# Reshaping a nanobody against a DUF2779 domain-containing protein

The starting design is a 117-residue nanobody (VHH) set against the helices of a DUF2779 domain-containing protein from Campylobacterales. Every structure and binding label here comes from scoring predicted complexes, with nothing measured.

Target: MTNKIINKTYIKTHTKLIRDYFSALTFPIYYLELSEVKQSEKKCSYFFYSLHIEYEDKSIEHKELDIVDNSDSHLTLAAILCKDIPNNVSILSSNIKMQKQIIKDLAIKYESLSPNLISIYENSKDLHCAFKETKEQF

Starting nanobody: QVQLQESGGGLVQAGGSLRLSCKASGIIFIDYLMTWYRQAPGKERELVALITDAGLAETVDSVKGRFTISRDNVQNTVYLEMNNLKPEDTAVYYCNARRYNTGRQYWGQGTQVTVSS

Modelled complex:
């Protein structure tokens, strides 16, 4: 059961539906995919991080990073999130529950990064909500 | 060619202080997250502190309040101020540069810090 992954084509195809549903979005719009994949009983995990930024002129920037789990993976991810996503921006998430849990845990652990991480947490909205009355699913 | 050159290590008594430096060349310094790692004999390399190009810095719990990371984007140099040093801080300290958009990493050759009791 594989959900659709956000990409440039997906955003361009659905931008009207998304913007009609989320009336308060401001450009640039940040489409965030953030997942933690835990490997078995080995206590290894890594983060899948993909960010698309849609600008008013319809251009889309894409950033993607796999952060392999080791003792530094959480702090490295927190720093990259704070670098890439400004405070008080419009954020849409394809996996809102897992994303918010990851960001909340990072904000508790890393006080100096907490204001930026809390902003990401609070400004993230569930992208799937725009599609609940259509046949298209993530 | 990318080079990260650490300096400032040495032998110091417990309670003492050291300042490590890492000078970078061959990169656009502000494109990189700068990190200090350390590796003690027989142990895995561990992250100590990191700092973004904008100066957002964080340290791991074991050194919080004792170590401070900073960077000079004009001189392409990252620093680690180490205060109240303890024998367990004894390790080779490595400078790391990670490019934000690709994750490409570069490592320095390391500088030894030895804290005697």

Numbering is sequential along each chain, without an antibody scheme.

The nanobody lies along one target helix. Framework residues Y37 and L47 meet target D72, and L47 also reaches L75. L33 in CDR1 covers target A79, while L50 in CDR2 covers L75 and A79. From CDR3, R98 rests on target T76 and Y100 on K83, which also forms a salt bridge with the nanobody's D53. Alongside, CDR2 residues L56, A57 and E58 engage the target's Y110–L113 stretch.

## L33I/L50M/E58H

Predicted affinity decreases sharply with L33I/L50M/E58H, and no reliable pose emerges. These swaps reshape both leucines over target A79 and remove the glutamate that hydrogen-bonds to target S112, so any of them could be responsible.

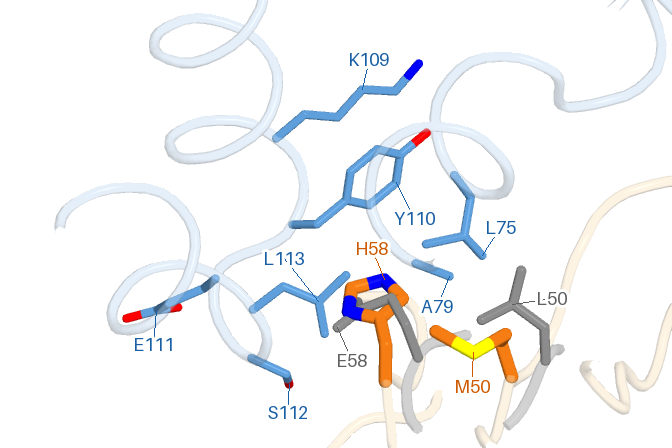
E58H and L50M near target L75, A79 and S112, with old side chains gray, new ones orange and target residues blue. In every panel, a dashed line is a polar contact in that particular model; only those that persist from model to model count as bonds in the text.

## L50I/G103D

L50I/G103D is far inferior to the starting design by the score, and its placement is uncertain. Isoleucine branches closer to the backbone than leucine and may fit target L75 and A79 less well. In CDR3, aspartate adds charge where glycine grazed the target's hydrophobic L65.

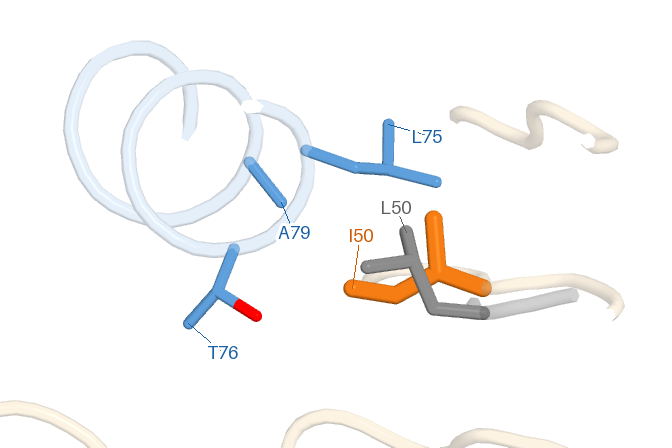
L50I beside target L75, T76 and A79.

## A57D/N101D

A57D/N101D is predicted to boost binding, and it becomes the best design so far. Position 57 keeps its backbone hydrogen bond to target S112. N101 only brushed target E64, and D101 brushes K63, E64 and L65. An acid near that lysine may help, but such light contacts do not settle the cause.

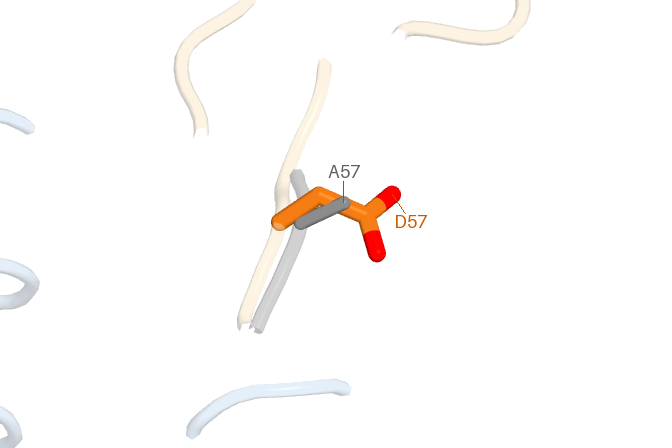
A57D, with no target residue close enough to draw.

## L56I/Y100Q

Against the A57D/N101D design, L56I/Y100Q is predicted to diminish binding greatly, leaving no dependable pose. L56 made only glancing contacts, whereas Y100 packed on target K83 and formed a backbone hydrogen bond with K63. Losing the ring is a plausible cost, though it is not tested alone.

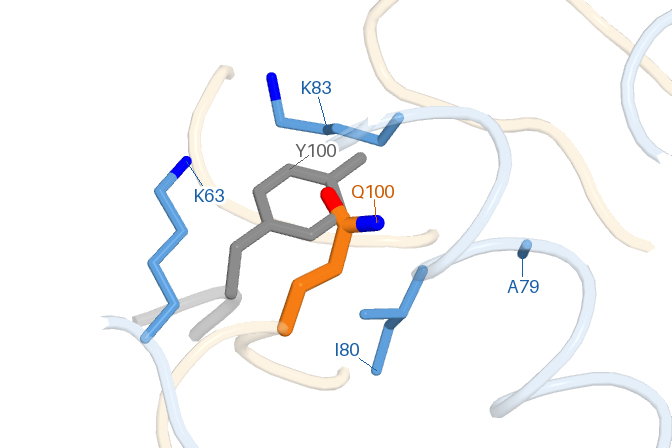
Y100Q among target K63, A79, I80 and K83.

## D53N/Y100H/T102Y

With D53N/Y100H/T102Y, predicted affinity decreases. Neutral N53 still touches target K83 but loses the salt bridge. H100 packs on target K63, giving up tyrosine's K83 contact and the backbone hydrogen bond. Y102 finds no steady partner where threonine skimmed target L65. The loosened hold on K83 may explain the drop.

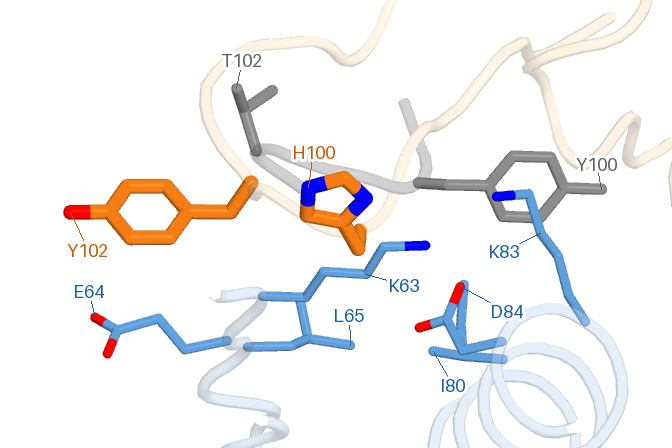
Y100H and T102Y near target K63, L65 and K83.

## L56A/T102V

L56A/T102V is much inferior by the score and cannot be placed with confidence. L56 only skirted target C82, L113 and N116, and T102 only skirted L65, so the old contacts do not explain a loss this large.

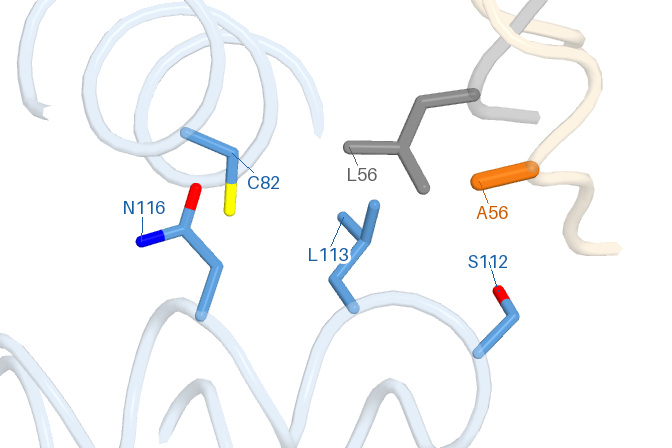
L56A near target C82, S112, L113 and N116.

## L50R/T52N/G103P

A steep decrease in predicted affinity follows L50R/T52N/G103P, with no settled pose. Arginine brings a long, charged side chain to the nonpolar patch at target L75 and A79, probably a poor match. Asparagine replaces a threonine at the edge of that patch, and proline may constrain CDR3.

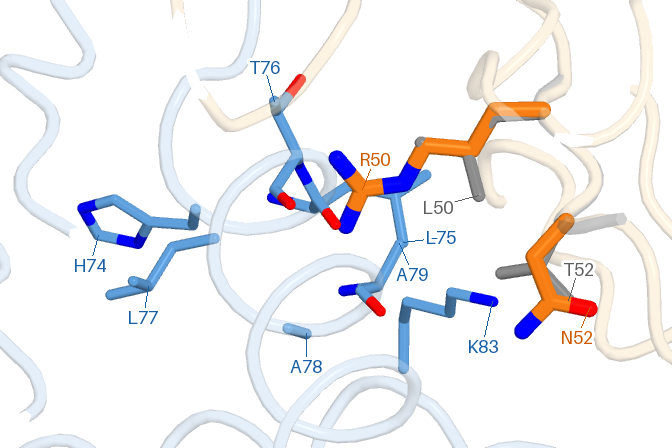
L50R and T52N, laid onto the earlier pose, near target L75, T76 and A79.

## D53P/D101L/T102V

D53P/D101L/T102V is predicted to diminish binding severely, and the model finds no convincing placement. The nanobody loses one acid paired with target K83 and another near K63. Nonpolar replacements cannot complement those lysines, which may contribute.

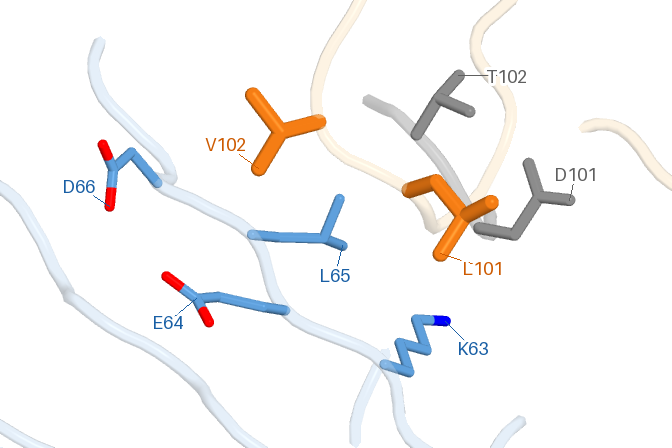
D101L and T102V, laid onto the earlier pose, beside target K63 to D66.

## L33I/Y100H

By the score, L33I/Y100H is far inferior, and its pose is unresolved. L33 covered target A79, and Y100 lay against K83. Isoleucine changes the first side chain's branching and histidine shrinks the second's ring, perhaps disturbing packing on successive turns of the helix.

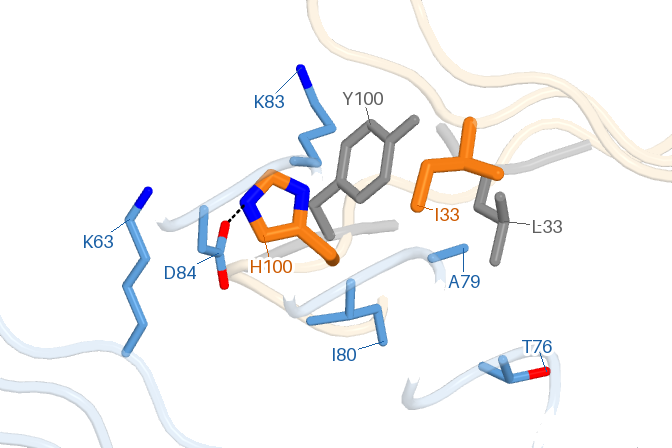
Y100H and L33I near target A79, I80 and K83.

## L33M/L50I/D53E

Predicted affinity decreases heavily for L33M/L50I/D53E, which yields no trustworthy pose. Both leucines over target A79 stay hydrophobic, and the partner of target K83 stays acidic. The loss suggests that shape and reach matter as well as chemical class.

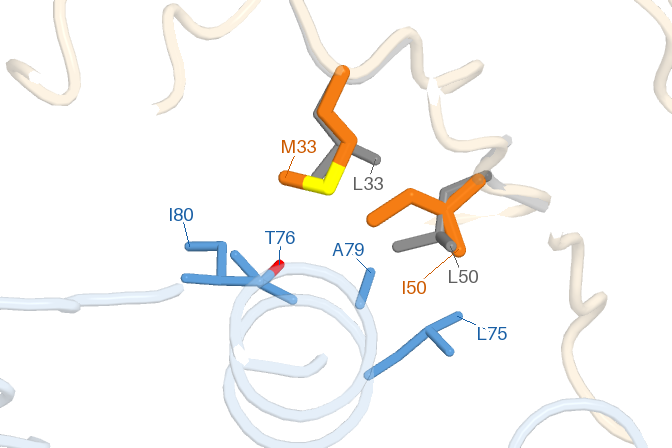
L50I and L33M beside target L75, T76, A79 and I80.

## L33M/L50M

L33M/L50M is predicted to diminish binding. M33 keeps target A79 and adds I80, which Y100 now also touches. M50 holds target L75 but lets go of A79. Flexible methionines may fit this surface less snugly than leucines, despite reaching a new neighbor.

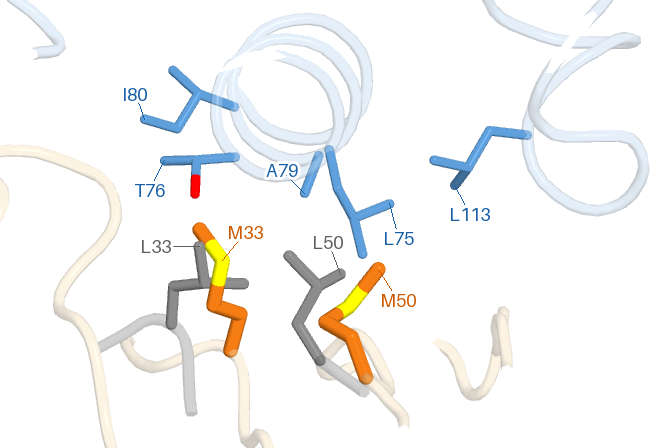
L50M and L33M over target L75, A79 and I80.

## D57A/E58D/D101N

D57A/E58D/D101N leaves predicted affinity about unchanged, so the A57D/N101D design stays. Position 57 loses its backbone hydrogen bond, and N101 has no steady contact. D58 still packs on target L75 and Y110 and bonds to the S112 backbone, though not its side chain, while L50 gains target T76. This sequence is simply the start plus E58D, so the shorter acid appears well tolerated.

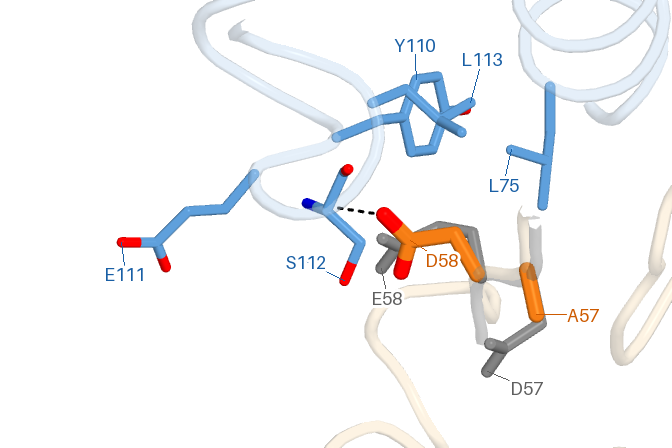
E58D and D57A near target L75, Y110 and S112.

## E58L/Y100R/T102L

E58L/Y100R/T102L is markedly inferior by the score, with no credible pose. Leucine cannot make the hydrogen bonds that E58 made to target S112, and arginine puts positive charge where tyrosine met target K83. Either may outweigh the change to T102, which scarcely touched the target.

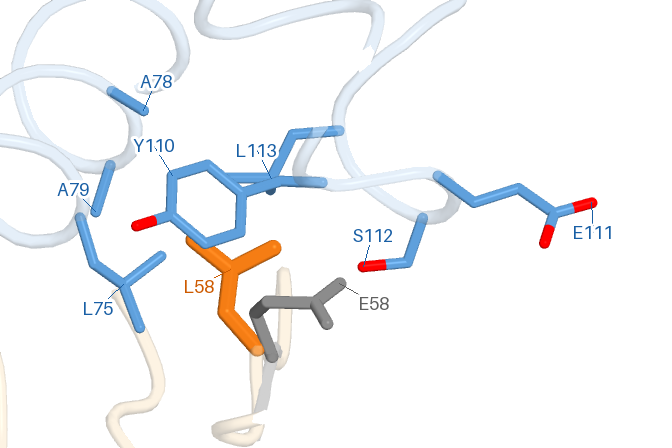
E58L, laid onto the earlier pose, near target L75, Y110 and S112.

## L50Y/R98H/T102L

For L50Y/R98H/T102L, predicted affinity decreases greatly and the placement becomes unreliable. Tyrosine may be too bulky for the space L50 filled against target L75 and A79. Histidine also replaces the arginine resting on target T76, and leucine the lightly engaged T102, so the blame cannot be assigned.

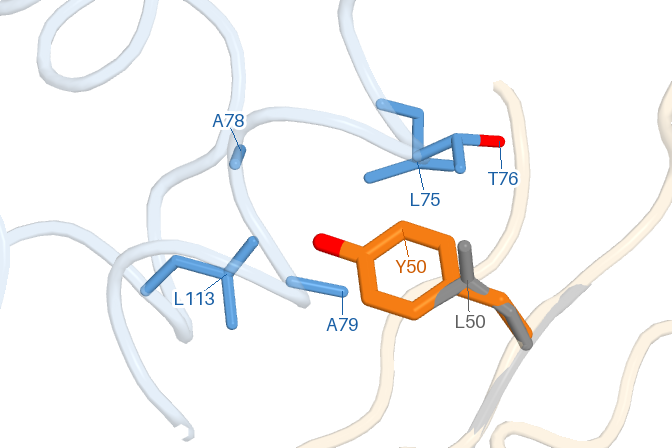
L50Y, laid onto the earlier pose, against target L75, T76 and A79.

## D57A/R99H/G103A

D57A/R99H/G103A is superior by the score and is carried forward as the best design so far. A57 retains the backbone hydrogen bond to target S112. Position 99 still has no steady contact, and A103 grazes target L65 as glycine did. The new feature is a salt bridge from the nanobody's D101 to target K63, suggesting that the swaps act indirectly, perhaps by settling CDR3.

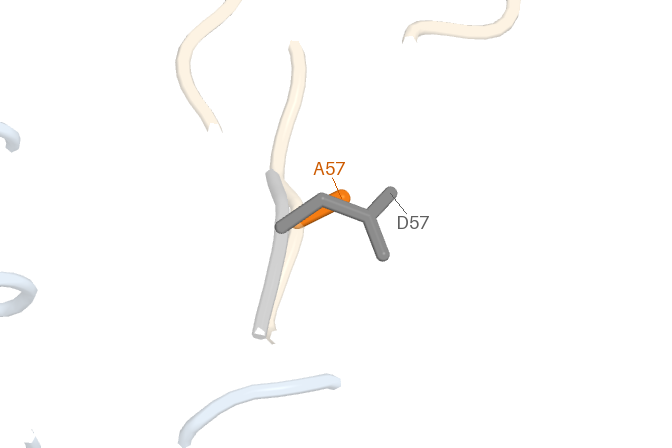
D57A, with no target residue near enough to be shown.

## L50I/Y100E/A103M

Compared with that design, L50I/Y100E/A103M is predicted to diminish binding substantially. I50 keeps target L75 and A79, and M103 packs on L65 and I80. E100 gains a salt bridge to target K83 but sits near the like-charged D84. Although R98 gains a salt bridge to target D69, L33 slips from A79 to I80 and A57 loses its hydrogen bond. Repulsion and displaced packing may outweigh the additions.

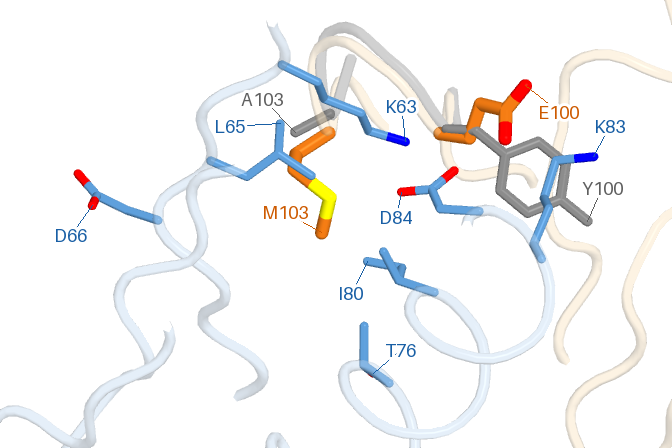
Y100E and A103M near target L65, I80, K83 and D84.

## L56H/E58Q/Y100R

L56H/E58Q/Y100R brings a large decrease in predicted affinity and no well-defined pose. Glutamine removes the charge from the side chain bonded to target S112, and arginine may be repelled by target K83. Histidine adds a ring where L56 made little contact.

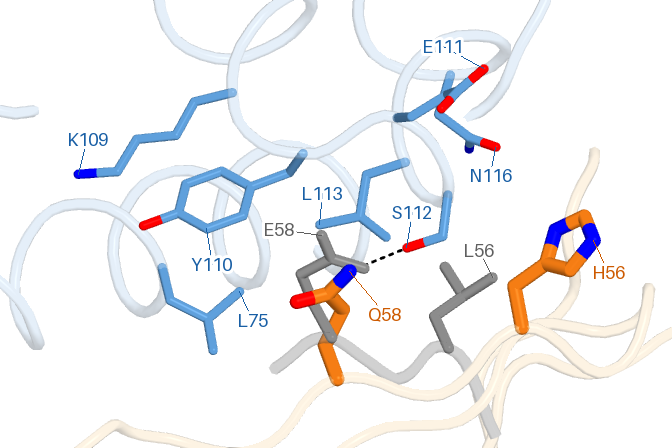
E58Q and L56H near target Y110, S112, L113 and N116.

## L56T/R98V/H99N

Predicted affinity increases with L56T/R98V/H99N, making it the best design so far. T56 packs on target S112, where leucine had only brushed nearby residues. V98 keeps target T76 but loses arginine's hydrogen bond to the V68 backbone, and N99 just reaches target I80.

The pose also shifts. Y37 leaves target D69 and L47 loses a backbone hydrogen bond to S71, while L33 and L47 gain target L75 and E58 bonds to the E111 backbone. The smaller side chains may allow a better seating, though no single swap can take the credit.

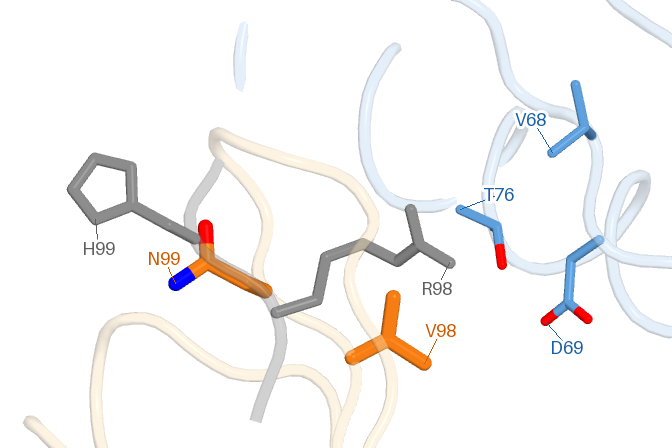
R98V and H99N near target V68, D69 and T76.

## The resulting nanobody

The L56T/R98V/H99N design is the best overall. Relative to the start it carries L56T/R98V/R99N/N101D/G103A, with position 57 back to alanine. Its predicted affinity is far higher, and its interface is modelled with confidence.

Final nanobody: QVQLQESGGGLVQAGGSLRLSCKASGIIFIDYLMTWYRQAPGKERELVALITDAGTAETVDSVKGRFTISRDNVQNTVYLEMNNLKPEDTAVYYCNAVNYDTARQYWGQGTQVTVSS

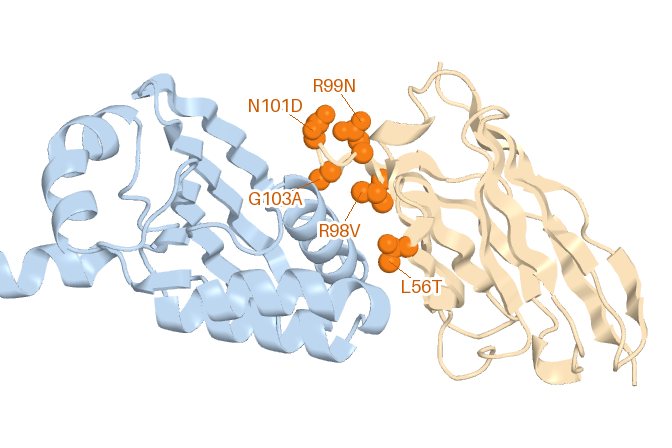
The final complex, with the target pale blue, the nanobody pale orange and side chains that differ from the start as orange spheres.

## What this target wants from a binder

The predictions favor a closely fitted nonpolar center. Nanobody L33, L47 and L50 gather on target L75, with L33 also covering A79, Y37 on D72 and compact V98 on T76. Y100 supplies an aromatic ring against target A79 and K83.

Around that center, they favor complementary polar groups. Nanobody D53 pairs with target K83, D101 with target K63, and framework K64 with target E111. Position 58 suits an acid, glutamate or aspartate, that can hydrogen-bond to target S112, with T56 packing alongside.

The predictions argue against replacing L33, L50, D53 or Y100, removing the acid at 58, or making T102 more hydrophobic. Every design with such a swap is inferior by the score. Because the swaps come in groups, these are patterns across designs, and each position's own contribution remains uncertain.